# Fitting a nanobody to a RelE/ParE toxin

How do you cover a protein surface that is greasy in some places and charged in others? This site, on a type II toxin-antitoxin system RelE/ParE family toxin from Bacteroidota, mixes aromatic and aliphatic side chains with lysine, glutamate and histidines. A binder has to bury the first kind without stranding the second.

The binder here was a 126-residue nanobody. All structures and binding effects below were predicted, not measured.

Target sequence: MKVKIHPKALATIDAISDFVESKNTKGSGRRYAMRFKATILKLAIPNIDYPVCHHPTLAQFKYSCSHFNDWVIVFKVNQNKELVVYEIIHASLLG

Starting nanobody: EVQLLESGGGEVQPGGSLRLSCAASGFTLSDYTMSWYRQAPGKQREWVSTITHIGLAVYAESVKGRFTISRDNAKNTLYLQMSSLRAEDTAVYYCAASSAGLFGVLRSGGRAIDYWGQGTLVTVKP

Numbering is sequential along each chain and follows no antibody scheme. In each trial, a script mutated the best design so far, called the parent. Every mutation was in the nanobody, which met the target through its three loops, CDR1, CDR2 and CDR3.

## Trial 1: H53F

H53, in CDR2, lay against target H6, K8 and E87 and hydrogen-bonded to the backbone of Y86. When H53F was introduced, predicted binding weakened. Phenylalanine kept only the H6 and K8 contacts, and the backbone hydrogen bond from binder L102 to target E87 also disappeared. Losing both polar links probably cost more than the ring offered.

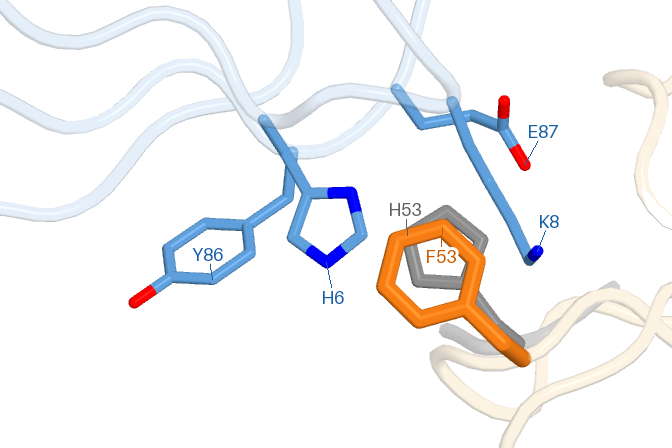
H53F beside target H6, K8, Y86 and E87, with the old side chain gray, the new one orange and target residues blue. Here and below, any dashes link polar atoms that lie close in one sampled model; the text follows the consensus of the predictions, so the two can differ.

## Trial 2: G104Q, V105T, R107L

In CDR3, G104 grazed target A15, V105 had no steady partner and R107 rested on target F19. The predicted verdict was an impaired binder. Q104 hydrogen-bonded to the target's A11 backbone and L107 retained F19, but binder H53 and L102 lost their links to target E87, which may have outweighed the gain.

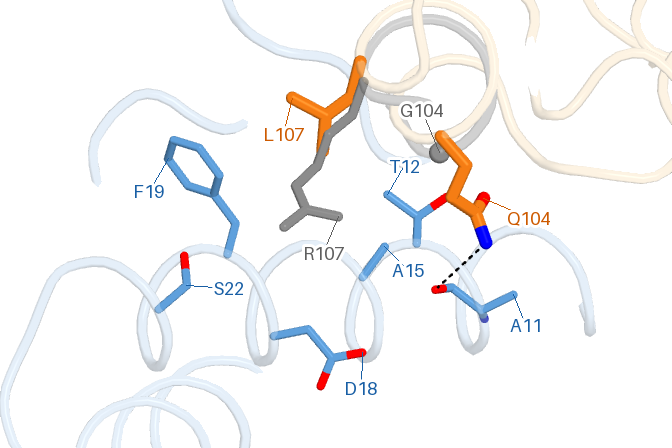
R107L and G104Q near target A11, A15 and F19.

## Trial 3: G104L

Leucine replaced the glycine that brushed target A15. By prediction, this variant may well bind less avidly than the parent. L104 settled on A15, while binder F103 traded target F19 for T12 and binder H53 traded E87 for Y86. The added bulk seemingly disturbed the existing fit.

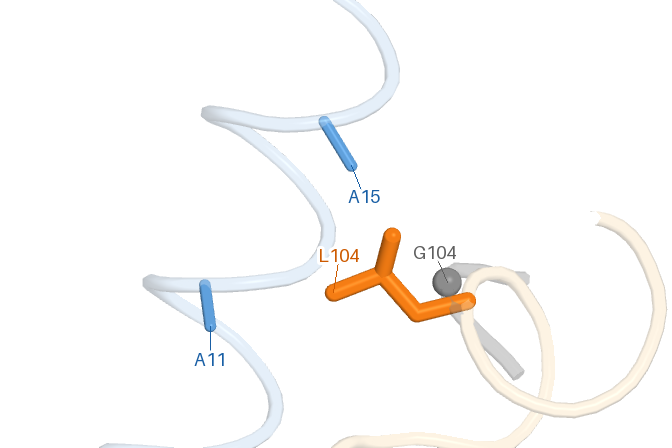
G104L beside target A11 and A15.

## Trial 4: T33V, V58I, G104Q, R107L

T33, V58 and G104 lightly touched target K8, L93 and A15, respectively, and R107 leaned on F19. The modelled variant underperformed the parent. All four replacements packed against those same partners, while binder L102 lost target L93. These contacts do not clearly explain the decline.

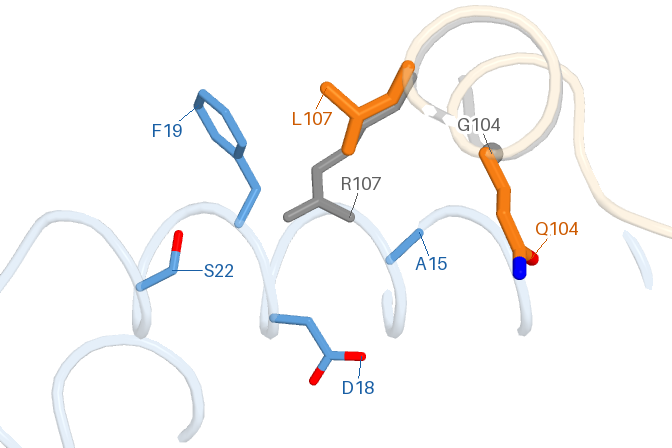
R107L and G104Q near target A15, D18, F19 and S22.

## Trial 5: V58E

V58, in CDR2, only just reached target L93. For V58E, the computed call was weaker binding. Glutamate packed against L93, and a charge beside that nonpolar side chain may have shed water without gaining a partner.

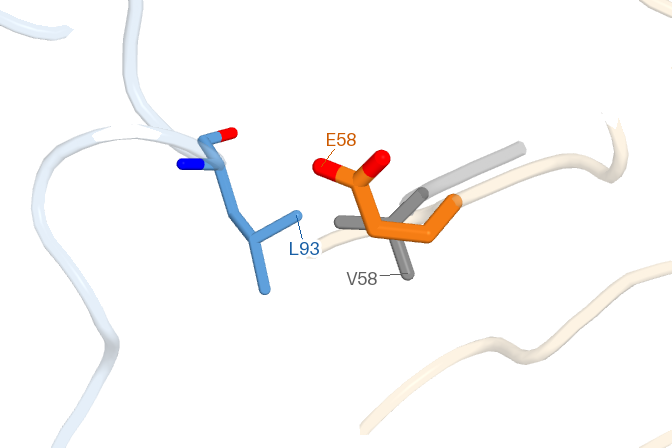
V58E beside target L93.

## Trial 6: L56Y, S99R, R107L

L56 sat on target I89 and L94, S99 skimmed K8, and R107 met F19. Our model suggested that these mutations greatly hindered recognition. No reliable pose emerged, so the damage cannot be traced to a particular contact.

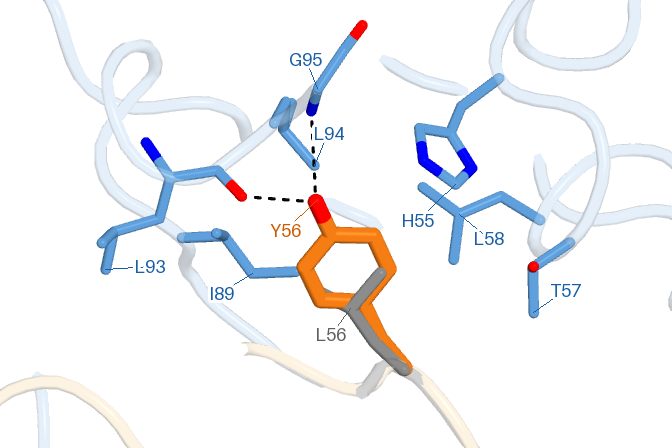
L56Y near target H55, I89, L93 and L94.

## Trial 7: I54Y, V58I, G101Y, F103Y

I54 nestled among target Y63, V74, Y86 and E87, and F103 among A15, I16, F19 and W71. V58 grazed target L93, while G101 lay close to K8, A11, T12 and E87. With all four mutations introduced, predicted binding fell sharply and the pose became uncertain. Tyrosine could have crowded position 54 or 101, though neither mutation was tested alone.

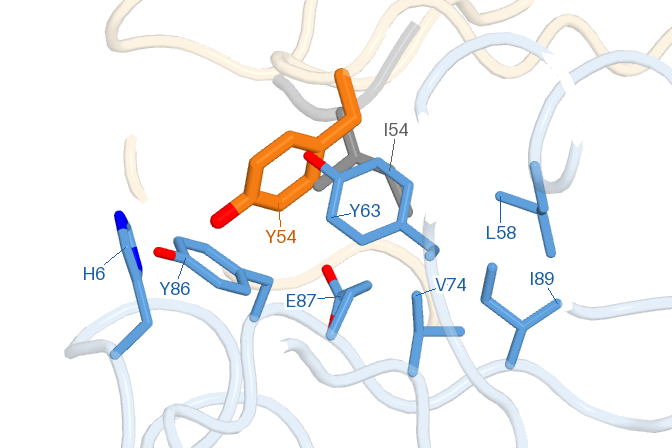
I54Y laid onto the parent's pose, near target Y63, V74, Y86 and E87.

## Trial 8: Y32Q, H53L, S99E

Y32 and S99 both skimmed target K8, while H53 engaged H6, K8, E87 and the Y86 backbone. The computed verdict was a badly impaired binder. E99 gained a backbone hydrogen bond to K8, but L53 kept only H6 and K8. As in trial 1, binder L102 lost its bond to target E87, a plausible contributor.

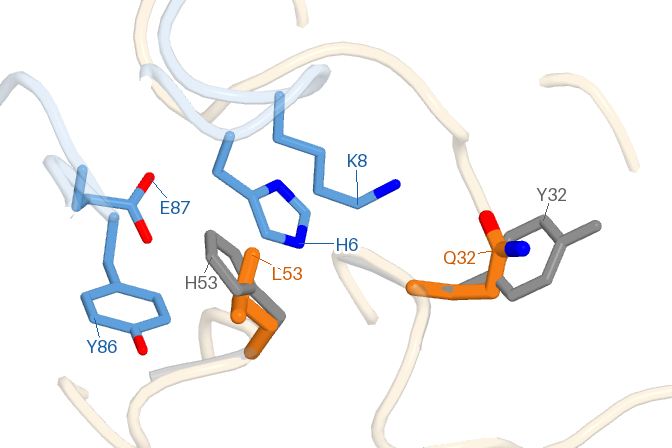
H53L and Y32Q near target H6, K8, Y86 and E87.

## Trial 9: T52S, A100L, F103Y

T52 made no lasting contact, A100 brushed target K8, and F103 lay on A15, I16, F19 and W71. The prediction was that this variant may well bind more avidly, and it became the parent.

Y103 exchanged target F19 for T12, L100 lightly touched K8 and A11, and S52 stayed clear. Binder I54 also gained target I89. Tyrosine's hydroxyl may suit a partly polar patch, but the credit belongs to the three mutations together.

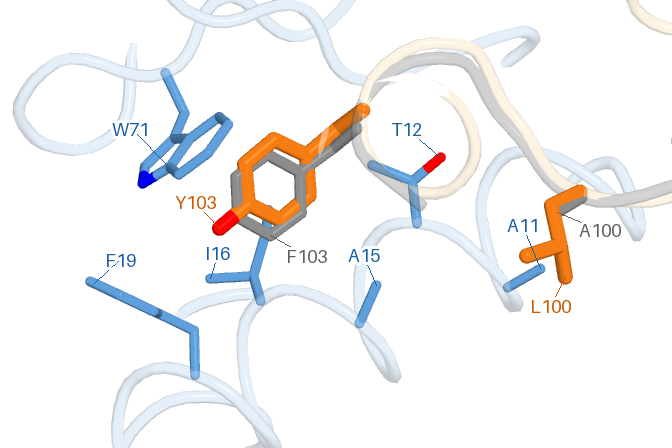
F103Y and A100L near target A11, T12, F19 and W71.

## Trial 10: Y32A, G101D, R107T

Y32 grazed target K8, G101 lay near K8, A11, T12 and E87, and R107 rested on F19. The variant fell far short of the parent in the prediction, with no dependable pose. Aspartate might have been too bulky at 101, or repelled by target E87.

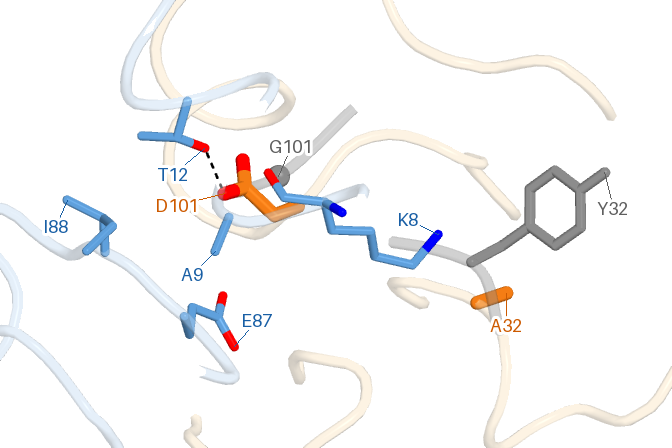
G101D and Y32A near target K8, T12 and E87.

## Trial 11: I54L

I54 contacted target Y63, V74, Y86, E87 and I89. For I54L, the computed call was much weaker binding. Leucine swapped I89 for target L58, binder L56 gained target H55, and binder L102 lost I89. Since the two side chains are isomers, the pocket apparently discriminates by shape, although these modest shifts hardly explain so large a drop.

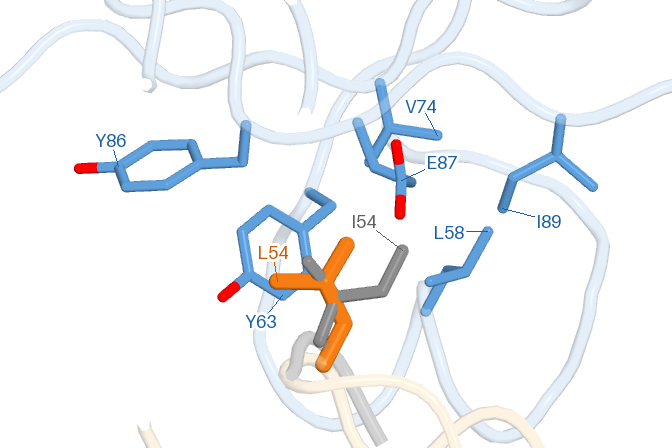
I54L among target L58, Y63, V74, Y86, E87 and I89.

## Trial 12: L56Y

L56, which rested on target I89 and L94, was now mutated alone. Our model suggested that L56Y severely hindered recognition. Yet tyrosine kept both partners, added target H55, T57, L58 and L93, and hydrogen-bonded to the L93 backbone. Meanwhile binder H53 traded target E87 for Y86, and binder I54 lost I89. The larger ring may have won its contacts by displacing the rest of CDR2.

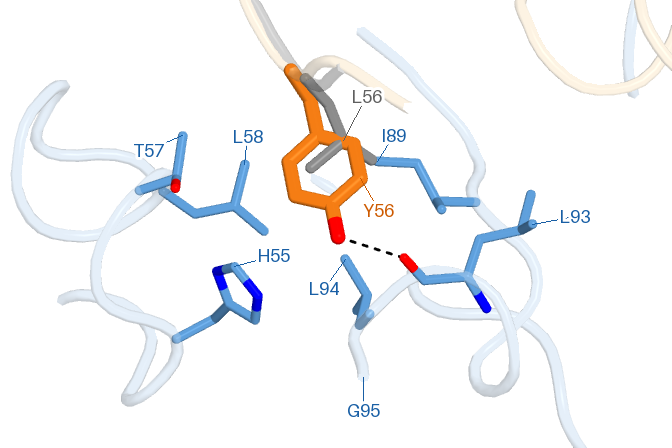
L56Y among target H55, T57, L58, I89, L93 and L94.

## Trial 13: Y32Q, G104W, R107W

Y32 and G104 made glancing contact with target K8 and A15, respectively, while R107 lay on F19. Introducing these mutations greatly weakened predicted binding and left no trustworthy pose. Two tryptophans may have been too much bulk against the target helix.

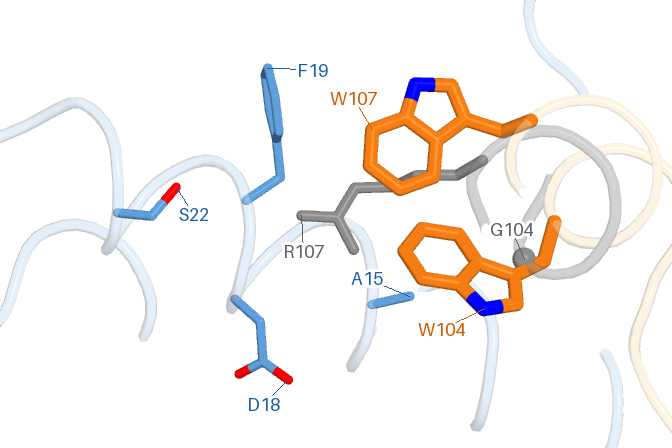
R107W and G104W near target A15, D18, F19 and S22.

## Trial 14: I54Y, G55H, S98D, L106W

I54 filled the pocket around target Y63 and Y86, G55 grazed T57, S98 grazed K8, and L106 leaned on L93. The predicted verdict was a severely impaired binder that could not be placed with confidence. Enlarging adjacent CDR2 residues is one possible cause.

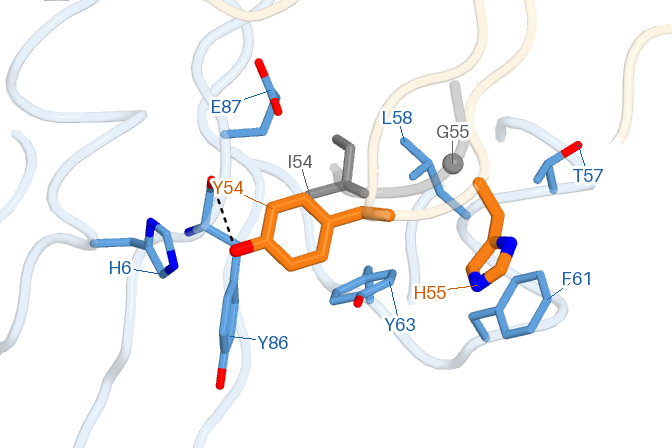
I54Y and G55H near target T57, Y63, Y86 and E87.

## Trial 15: G104L

G104 still only brushed target A15, but the parent now carried T52S, A100L and F103Y. With G104L, the model indicated, the nanobody may well bind more avidly, and this variant became the parent.

L104 spread across target A11, T12 and A15, and binder Y103 reached target H90, although binder I54, L56 and L102 all released I89. The same mutation had hurt in trial 3, so its value depended on the background. Perhaps the neighbouring Y103 left leucine a better seat on the helix.

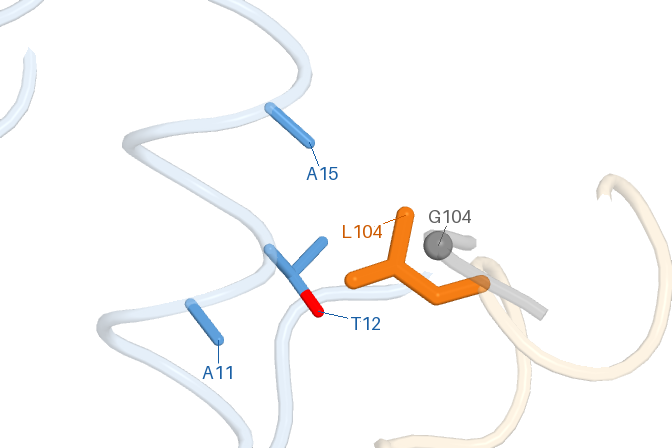
G104L beside target A11, T12 and A15.

## Trial 16: H53F, V58I, R111A

H53 touched target H6, K8, Y86 and E87 and bonded to the Y86 backbone. V58 skimmed target L93, and R111 had no regular partner. The modelled variant performed about like the parent, which was retained. F53 preserved the packing without the hydrogen bond, while binder L56 gained target T57 and binder I54 lost V74. Gains and losses may have cancelled.

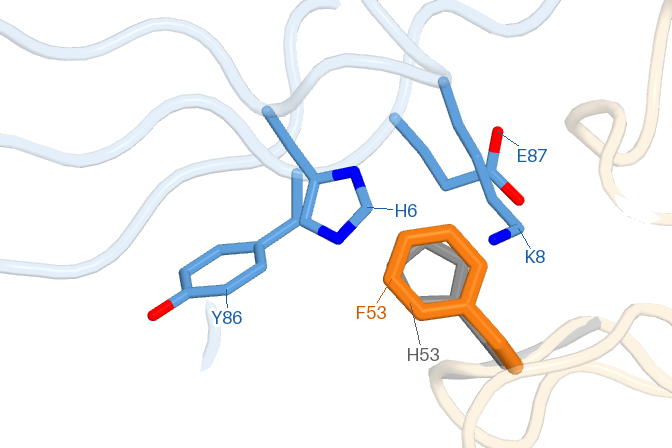
H53F beside target H6, K8, Y86 and E87.

## Trial 17: D31Y, Y103I, L104T

D31 made a backbone hydrogen bond to target K8. Y103 contacted target T12, W71 and H90, and L104 covered A11, T12 and A15. The computed call was far weaker binding, without a credible pose. Shrinking both CDR3 side chains plausibly removed important packing, though D31Y may have contributed.

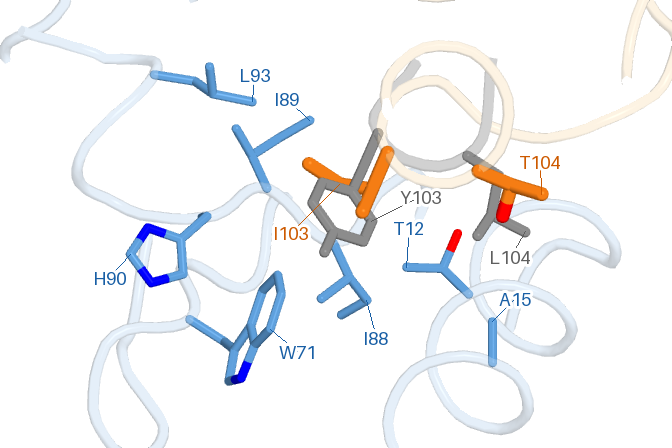
Y103I and L104T near target T12, A15, W71 and H90.

## Trial 18: T33V, V58I, L102F

T33 and V58 grazed target K8 and L93, respectively, and L102 made its backbone bond to E87. Our model suggested that this combination strongly hindered recognition, and it settled on no firm pose. A ring at 102 might have pushed that backbone out of position.

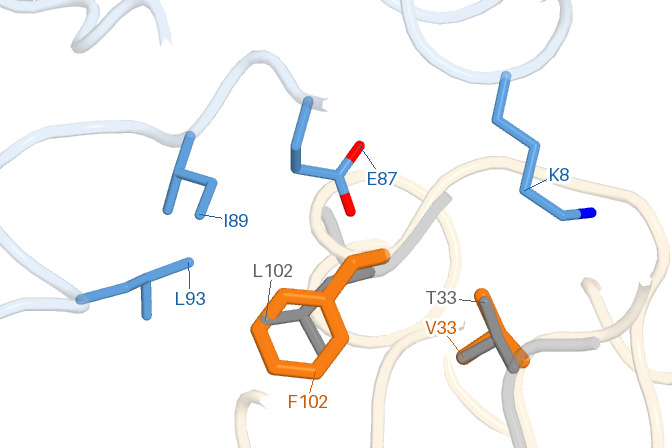
L102F and T33V near target K8, E87, I89 and L93.

## Trial 19: H53F, A57P, V58I, S108N

H53 held target H6, K8, Y86 and E87, V58 brushed L93, and neither A57 nor S108 had a steady contact. When these mutations were introduced, predicted binding improved, and all four were kept.

F53 packed on the same residues without the hydrogen bond, P57 grazed target T57, and binder L56 gained T57 too. Trial 16 shared H53F and V58I, so the difference lay in A57P, S108N or retaining R111. Proline may have stiffened CDR2, but the contacts do not settle it.

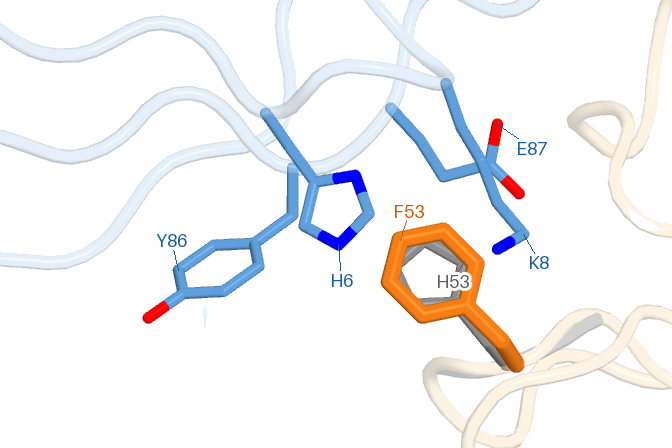
H53F among target H6, K8, Y86 and E87.

## What this target wants

The best design came from trial 19 and was predicted to bind far better than the start, with a confidently modelled interface. It carried T52S, H53F, A57P, V58I, A100L, F103Y, G104L and S108N.

Final sequence: EVQLLESGGGEVQPGGSLRLSCAASGFTLSDYTMSWYRQAPGKQREWVSTISFIGLPIYAESVKGRFTISRDNAKNTLYLQMSSLRAEDTAVYYCAASSLGLYLVLRNGGRAIDYWGQGTLVTVKP

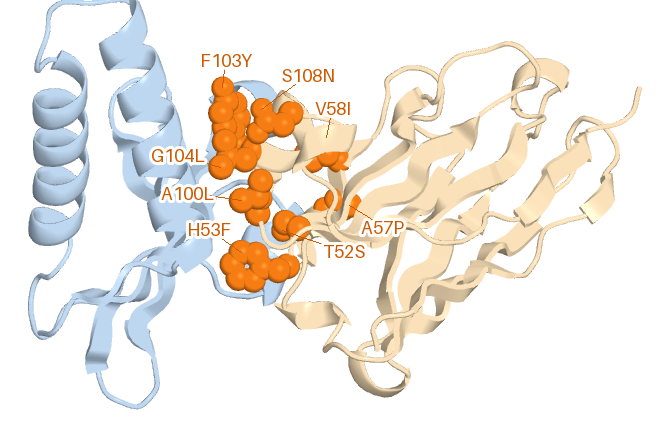
The final complex, with the target pale blue, the binder pale orange and side chains that differ from the start as orange spheres.

In CDR2, the predictions favored a ring at 53 against target H6, K8, Y86 and E87, with phenylalanine accepted only in later combinations. They preferred isoleucine at 54 beside target Y63 and Y86, and leucine at 56 against L94.

In CDR3, they favored tyrosine at 103 against target T12, W71 and H90, paired with leucine at 104 over A11, T12 and A15. Binder L106 covered target L93. The target's charged residues were met by backbone hydrogen bonds, from binder D31 and S99 to K8 and from binder L102 to E87. Every variant seen to lose that last bond fared worse.

The predictions argued against leucine at 54, tyrosine at 56 and glutamate at 58, each tested alone. Less certainly, they argued for keeping binder G101 and R107, which were replaced only in unsuccessful combinations. Above all, they favored nonpolar packing that left the existing anchors in place, since extra contacts alone did not ensure a better design.